Q: What is the target?

A: It is CutA, a divalent-cation tolerance protein from Hyphomicrobiales. The site combines a helix and neighboring strands with loops at both ends of the chain.

Q: The binder is an antibody Fv, with heavy (HC) and light (LC) chains numbered sequentially.

Target: MGTPMENADRPVLIYATFPTLEEAKRVGSTLVSQRLAACVNVFPGMISIYQWKGAQAEDNEVAMIIKTRAGLADAVMTETKKQHPHEVPALLVLPTEGGSDDYCAWIMSETKDGGV

Starting design: VH: EVQLQESGPSLVKPSQTLSLTCSVTGDTKDIYLWSWIRKFPGNKLEYMGYISQSGIINYHPSLKSRISITRDTSKNQYYLQLNSVTTEDTATYYCASNGKNVWGAGTTVTVSS VL: DIVLTQSPATLSVTPGDSVSLSCRASQSVRDFLHWYQQKSHESPRLLIKYASELASGIPSRFSGSGSGTDFTLSINSVETEDFGMYFCQQSFIGSRTFGGGTKLEIK

A model of the two together, with the target as the first chain:
């Protein structure tokens, strides 16, 4: 289990949801082309169940997992918010405790955070 | 434009905690990481760690048992605590931003009895 | 930690000379290698990011090259304001680390 004091710059995942596949793909493509993410995984067919204004709601949505480095998580969330149709999009950072060495190195090599 | 300024004591006794503040003024749009770096006598630099705007932290492994980097976003202030200091922690301490690559002027801290 | 070794430790030159500074990494950092300048009584200033990208506002006499483990900062026709310390930094993975520095001084 990692603590804030043990964390080196390493891969993280960002969980995001979108109302449609087209929106998820558009945002995902932007993140990858800008080198803010190494890749994104898009999962259509997600069912959201939640309470909204006193009633239970159910929606068909799209989930997306964004693979990036910890130092870019805020930039990824900011860019995703800019393009997201909702005022308060679902965006959560998921730390990783490890992964295969080559895959982690690939994520790091595909993402650039501007130095310092 | 953005400006960073370090503040805190210039003299700290061994075994005490060093506490520094980075005060930020100006436009912080598109700045996502706030870093602490120190320069030892002899012109050696050490990256100490960062905190992101959302609170994600990265620390140098040699410091991880002693370091704490925190923030107060309502004040645009970022804090460094270094516990159990020794004379080897004598250095000039800088805060820096990644997005605009701006550094504070630095503050020199001497650890001495 | 990825160790960055800079050479030479000191380089004495006359204004107008062209120089190259070396940074060698203990393992590949791809192109995640950055160069900083620090003059006396000033804060460090970014010169080159990602091995070869000139930072905003930096004169074109500065250039960077290399990838993997061997990197070079070049200064074409050194000017008097260029004297000072030069540091490389890697940001590929793990903790970010600095090289030991090269002092560029007037002969």
């Amino acid at each position: 289990m990692g603590t804030p004091m043990e964390n080196a710059d390493r891969p993280v995942l960002i969980y995001a949801t979108f109302p449609t596949l087209e929106e998820a793909k558009r945002v995902g493509s932007t993140l990858v082309s800008q080198r803010l993410a190494a890749c994104v995984n898009v999962f259509p067919g997600m069912i959201s169940i939640y309470q909204w204004k006193g009633a239970q709601a159910e929606d068909n949505e799209v989930a997306m997992i964004i693979k990036t480095r910890a130092g870019l998580a805020d930039a990824v969330m900011t860019e995703t918010k800019k393009q997201h149709p909702h005022e308060v999009p679902a965006l959560l950072v998921l730390p990783t405790e490890g992964g295969s060495d080559d895959y982690c190195a690939w994520i790091m090599s595909e993402t650039k955070d501007g130095g310092v | 434009e953005v400006q960073l300024q370090e503040s805190g004591p210039s003299l700290v006794k061994p075994s005490q905690t060093l506490s520094l503040t980075c005060s930020v003024t100006g436009d912080t749009k598109d700045i996502y990481l706030w870093s602490w770096i120190r320069k030892f006598p002899g012109n050696k630099l050490e990256y100490m760690g960062y905190i992101s705007q959302s609170g994600i932290i990265n620390y140098h492994p040699s410091l991880k048992s002693r370091i704490s980097i925190t923030r107060d976003t309502s004040k645009n202030q970022y804090y460094l605590q270094l516990n159990s200091v020794t004379t080897e922690d004598t250095a000039t301490y800088y805060c820096a931003s990644n997005g605009k690559n701006v550094w504070g002027a630095g503050t020199t801290v001497t650890v001495s009895s | 930690d990825i160790v960055l070794t800079q050479s030479p430790a000191t380089l004495s030159v006359t204004p107008g000379d062209s120089v190259s500074l070396s940074c060698r990494a203990s393992q590949s950092v791809r192109d995640f290698l950055h160069w900083y300048q620090q003059k006396s009584h000033e804060s460090p200033r970014l010169l080159i990011k990602y091995a070869s990208e000139l930072a905003s506002g930096i004169p074109s006499r500065f250039s960077g090259s290399g990838s993997g483990t061997d990197f070079t900062l070049s200064i074409n026709s050194v000017e008097t304001e260029d004297f000072g310390m030069y540091f490389c930094q890697q940001s590929f993975i793990g903790s970010r680390t600095f090289g030991g520095g090269t002092k560029l001084e007037i002969k």

How certain are the results?

A: Structures and binding effects alike are computed, so they may be mistaken.

Q: Round 1 tries HC S54A, in CDR-H2. What happens?

A: It is predicted to be tolerated. Serine hydrogen-bonds to target D74 through both backbone and side chain. Alanine keeps only the backbone bond, so the hydroxyl seems dispensable. With no gain, the starting design remains the baseline.

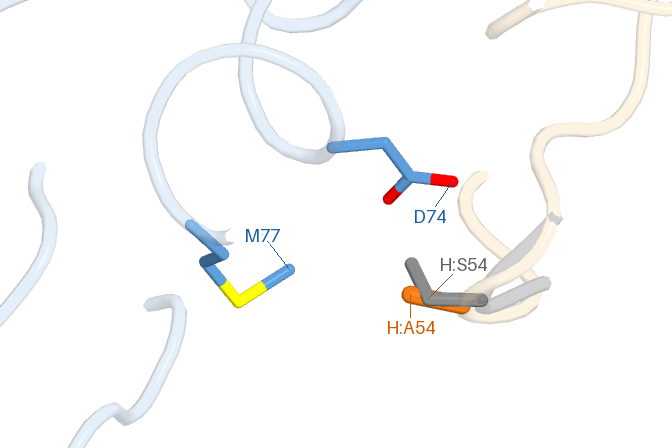
HC S54A beside target D74 and M77, with the old side chain gray, the new one orange and target residues blue. These views use one predicted model apiece and draw its polar contacts as dashes; the description keeps to bonds found in a majority of the models.

Q: What about LC F92R, in CDR-L3?

A: This is predicted to be damaging, and it is dropped. Phenylalanine packs against target A105, M108 and S109, while its backbone bonds to target R69. The variant has no reliable pose, but a positive charge plausibly suits neither the nonpolar contacts nor the nearby arginine.

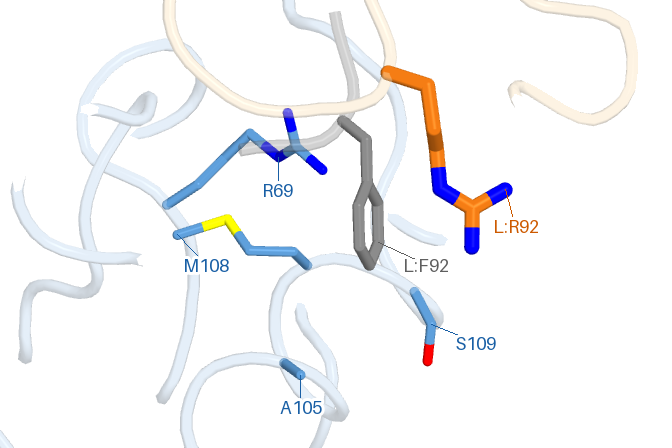
LC F92R with target R69, A105, M108 and S109.

Q: Round 3 pairs HC L33V in CDR-H1 with LC D31V in CDR-L1. How do they fare?

A: Together they are predicted to be severely damaging, and neither is kept. The leucine rests on target G71, and the aspartate forms a salt bridge with target K112. Valine is shorter than one and lacks the charge of the other. The resulting pose is uncertain, and either substitution could be responsible.

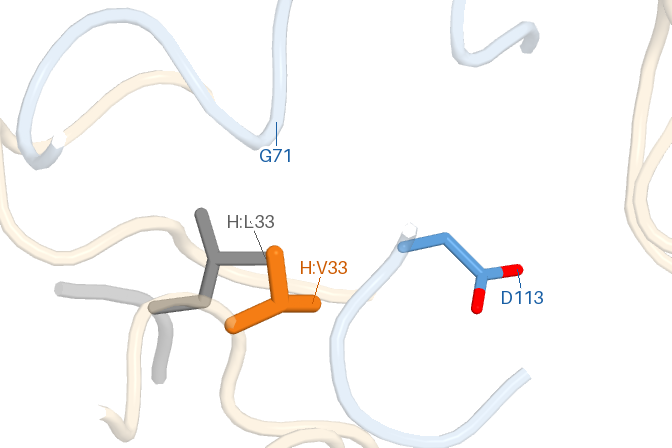
HC L33V with target G71 and D113.

Q: And LC D31W alone?

A: It too is predicted to be severely damaging, leaving the baseline unchanged. Tryptophan cannot form the salt bridge to target K112, and no dependable pose emerges. Losing the charge would fit both this and the valine result, though bulk may also matter.

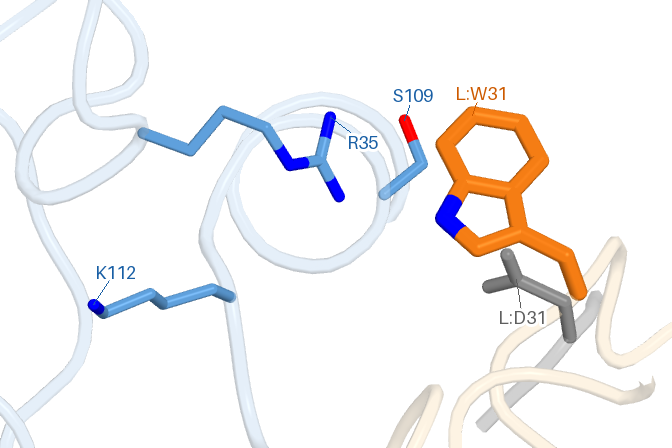
LC D31W with target R35, S109 and K112.

Q: What does HC S52I do in CDR-H2?

A: The substitution is predicted to be very damaging and is discarded. Serine hydrogen-bonds to target D74, whereas isoleucine brings a larger, nonpolar group. The variant cannot be placed with confidence, so crowding against the helix is only an inference.

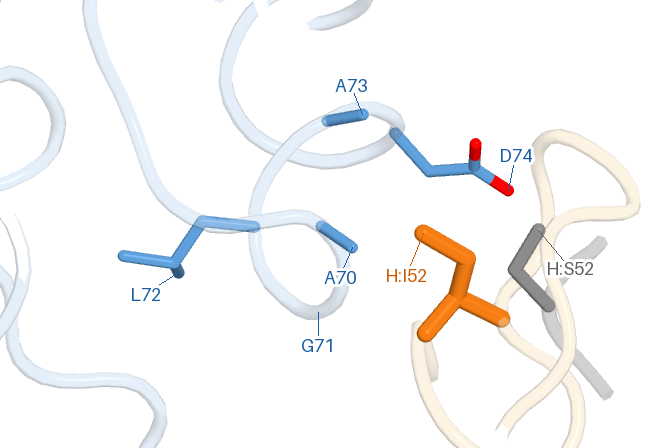
HC S52I laid onto the earlier pose, with target A70, G71, L72, A73 and D74.

Q: Round 6 combines HC Y32Q/S54I. What is the outcome?

A: The pair is predicted to be tolerated, without displacing the baseline. In CDR-H1, glutamine keeps tyrosine's packing on target D74 and A75 but loses T78. Isoleucine retains the backbone bond to target D74 and trades the hydroxyl bond for packing on D74 and M77. Contacts around target V116 also rearrange, and gains may offset losses.

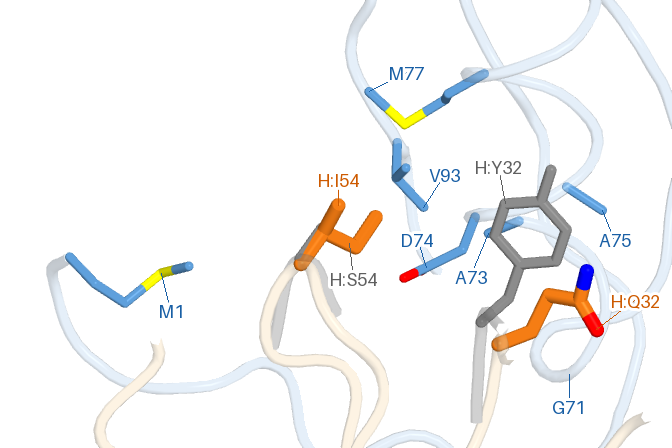
HC Y32Q/S54I with target M1, G71, A73, D74, A75, M77 and V93.

Q: How about HC Y50K in CDR-H2 with LC G94Q in CDR-L3?

A: This combination is predicted to be highly damaging and is set aside. The tyrosine bonds to the backbone of target G71, and the glycine makes a backbone-to-backbone bond with target D9. With no trustworthy pose, losing the ring cannot be separated from adding a side chain where glycine had none.

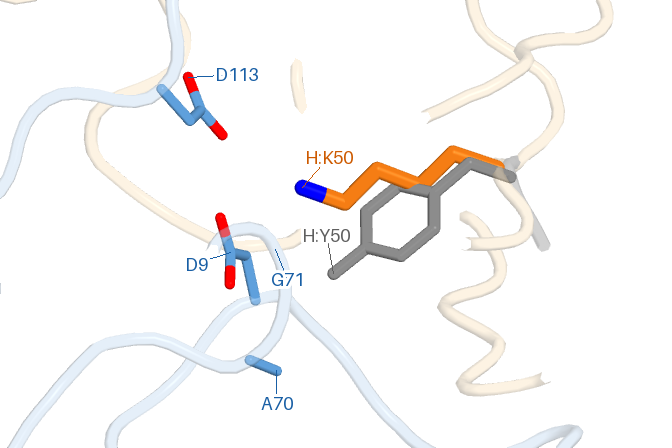
HC Y50K laid onto the earlier pose, with target D9, A70, G71 and D113.

Q: Round 8 makes HC I56T, in CDR-H2. What follows?

A: Threonine is predicted to be severely damaging, so isoleucine stays. It packs against V93 on a target strand. The smaller, more polar threonine probably covers that hydrophobic spot poorly, although its pose is unresolved.

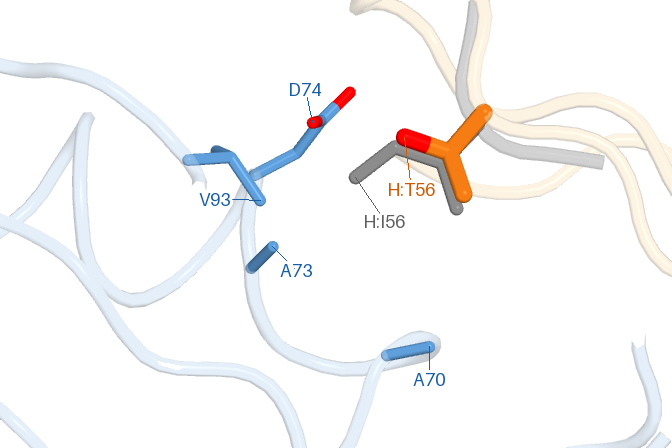
HC I56T laid onto the earlier pose, with target A70, A73, D74 and V93.

Q: What happens with HC S52G?

A: It is predicted to be tolerated, and the baseline stands. Glycine loses the hydrogen bond and only grazes target D74, while HC Q53 now packs against that residue. Set beside isoleucine, this suggests that small size matters more here than the bond.

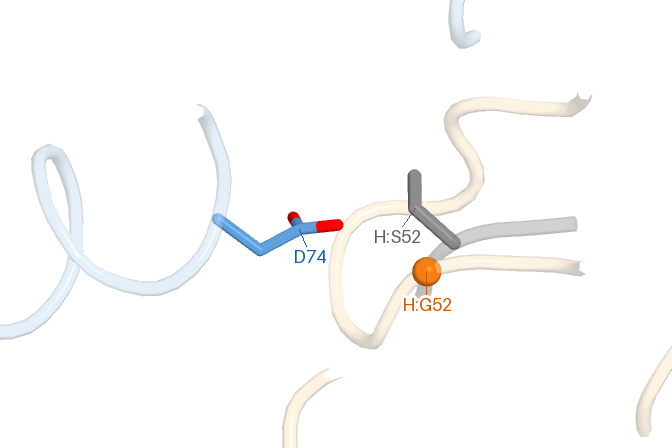
HC S52G with target D74.

Q: And HC L33G?

A: That is predicted to be very damaging and is not kept. Removing the side chain takes away the packing on target G71, and no convincing pose remains. Leucine may be needed to reach this glycine, or to support its own loop.

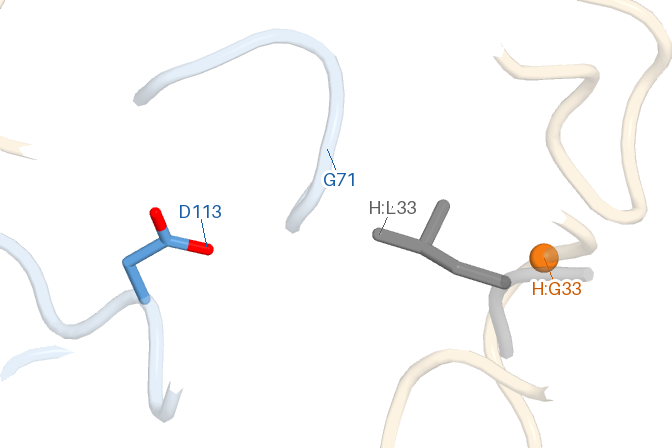
HC L33G with target G71 and D113.

Q: Round 11 joins HC N101V in CDR-H3 with LC F92L. How does that go?

A: The pair is predicted to be advantageous and becomes the baseline. Asparagine hardly reaches target V116, whereas valine packs against it, a good nonpolar match. Leucine keeps phenylalanine's contacts with target M108 and S109 but loses A105 and the backbone bond to R69. HC Y50 also gains a hydrogen bond to target D9. Neither substitution can be credited alone.

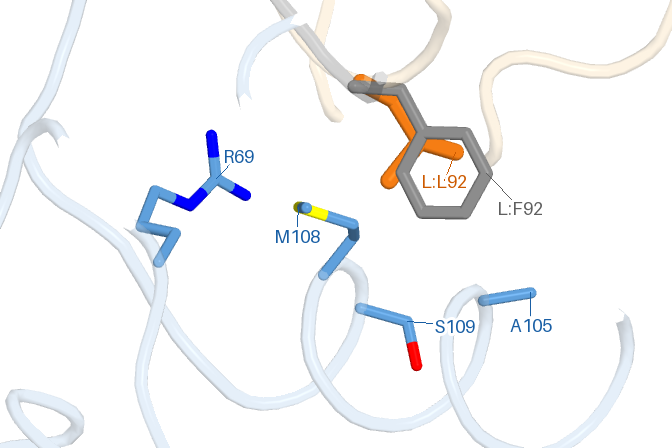
LC F92L with target R69, A105, M108 and S109.

Q: What about HC Q53L/S54T, in CDR-H2?

A: They are predicted to be severely damaging, and both are dropped. Each residue keeps its hydrogen bonding to target D74 and adds packing there. HC I57 loses a backbone bond to target R10, but the contacts do not readily explain so large a decline.

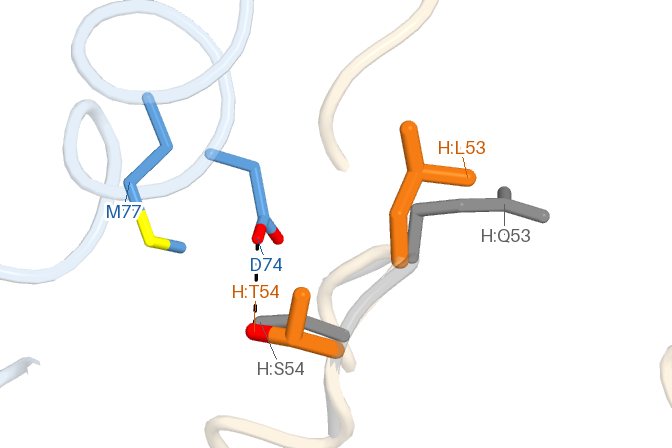
HC Q53L/S54T with target D74 and M77.

Q: Round 13 tries HC S35L, in CDR-H1. What is the effect?

A: Leucine is predicted to be advantageous and is carried forward. In the baseline, serine makes only glancing contact with target V116, while leucine packs against it, probably enclosing the valine better. HC N98 also gains bonds to the backbone of target G114 and V116, though LC R96 loses its salt bridge to target D9.

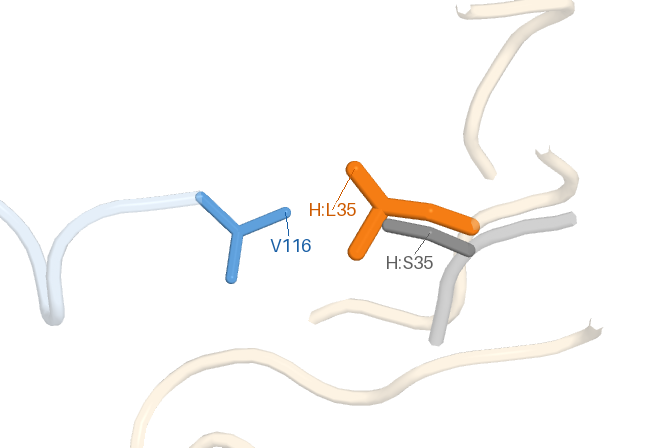
HC S35L with target V116.

Q: And HC S52D?

A: Aspartate is predicted to be highly damaging, so serine stays. It replaces a hydrogen-bond donor to target D74 with a like charge. No reliable pose results, but repulsion and extra size would fit with glycine being accepted and isoleucine not.

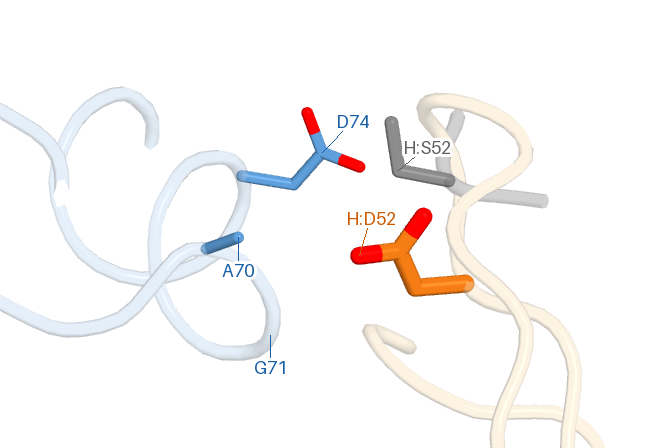
HC S52D with target A70, G71 and D74.

Q: How does LC Y50S/L92R fare?

A: It is predicted to be severely damaging and is discarded. The CDR-L2 tyrosine packs on target K112 and D113 and hydrogen-bonds to D113, while the leucine covers target M108 and S109. The variant's pose is uncertain. Arginine also fares poorly here in round 2, but the missing ring may contribute.

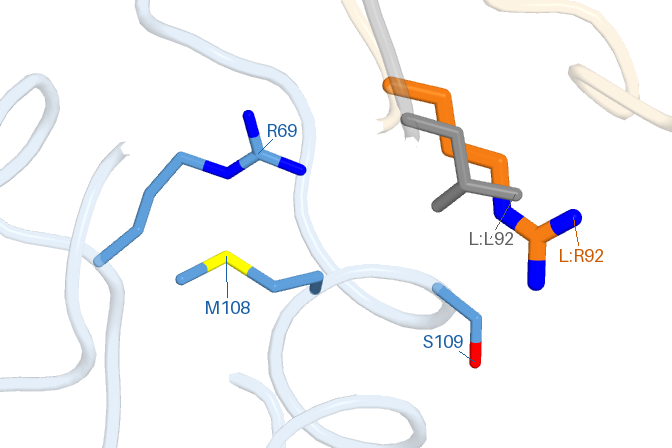
LC L92R with target R69, M108 and S109.

Q: What of HC S54T with LC R30H, in CDR-L1?

A: This pair is predicted to be very damaging, and the baseline holds. Threonine keeps the bonds to target D74 and adds packing on D74 and M77. Histidine gives up arginine's hydrogen bond and packing at target S109, scarcely reaching it. As in round 12, threonine is present and the HC I57 bond to target R10 disappears, but neither round isolates the cause.

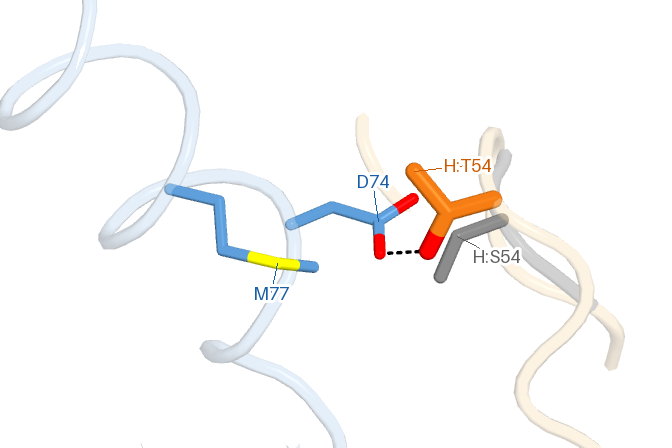
HC S54T with target D74 and M77.

Q: Which design is best overall?

A: The one carrying HC S35L/N101V and LC F92L. It is predicted to be much better than the start, with moderate confidence in its interface.

Final design: VH: EVQLQESGPSLVKPSQTLSLTCSVTGDTKDIYLWLWIRKFPGNKLEYMGYISQSGIINYHPSLKSRISITRDTSKNQYYLQLNSVTTEDTATYYCASNGKVVWGAGTTVTVSS VL: DIVLTQSPATLSVTPGDSVSLSCRASQSVRDFLHWYQQKSHESPRLLIKYASELASGIPSRFSGSGSGTDFTLSINSVETEDFGMYFCQQSLIGSRTFGGGTKLEIK

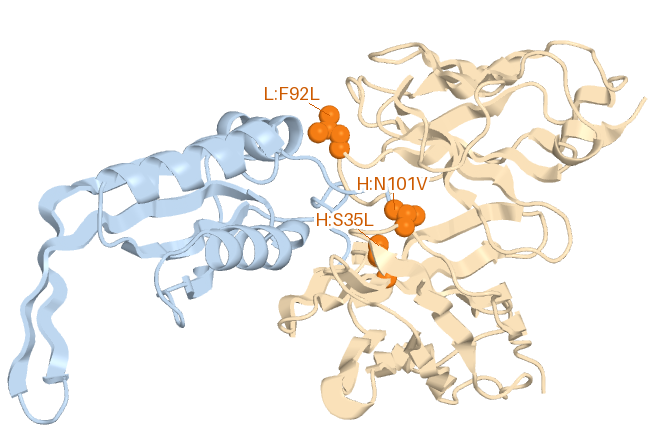
The final complex, with the target pale blue, the binder pale orange and side chains that differ from the start as orange spheres.

Q: What does this target want from a binder?

A: The predictions favor nonpolar packing around target V116, from leucine at HC 35 and possibly valine at HC 101. They also favor keeping HC L33 against target G71, HC I56 against target V93 and a hydrophobic LC 92 against target M108. On the polar side, LC D31 pairs with target K112, and LC R96 with target D113. Beside target D74, HC 52 does best small and uncharged, while HC 54 can manage without its hydroxyl.

They disfavor bulk or negative charge at HC 52, smaller side chains at HC 33 and HC 56, loss of the acid at LC 31, and arginine at LC 92. Threonine at HC 54 and replacements for HC Y50, HC Q53, LC R30, LC Y50 or LC G94 deserve caution, though the evidence comes only from paired substitutions.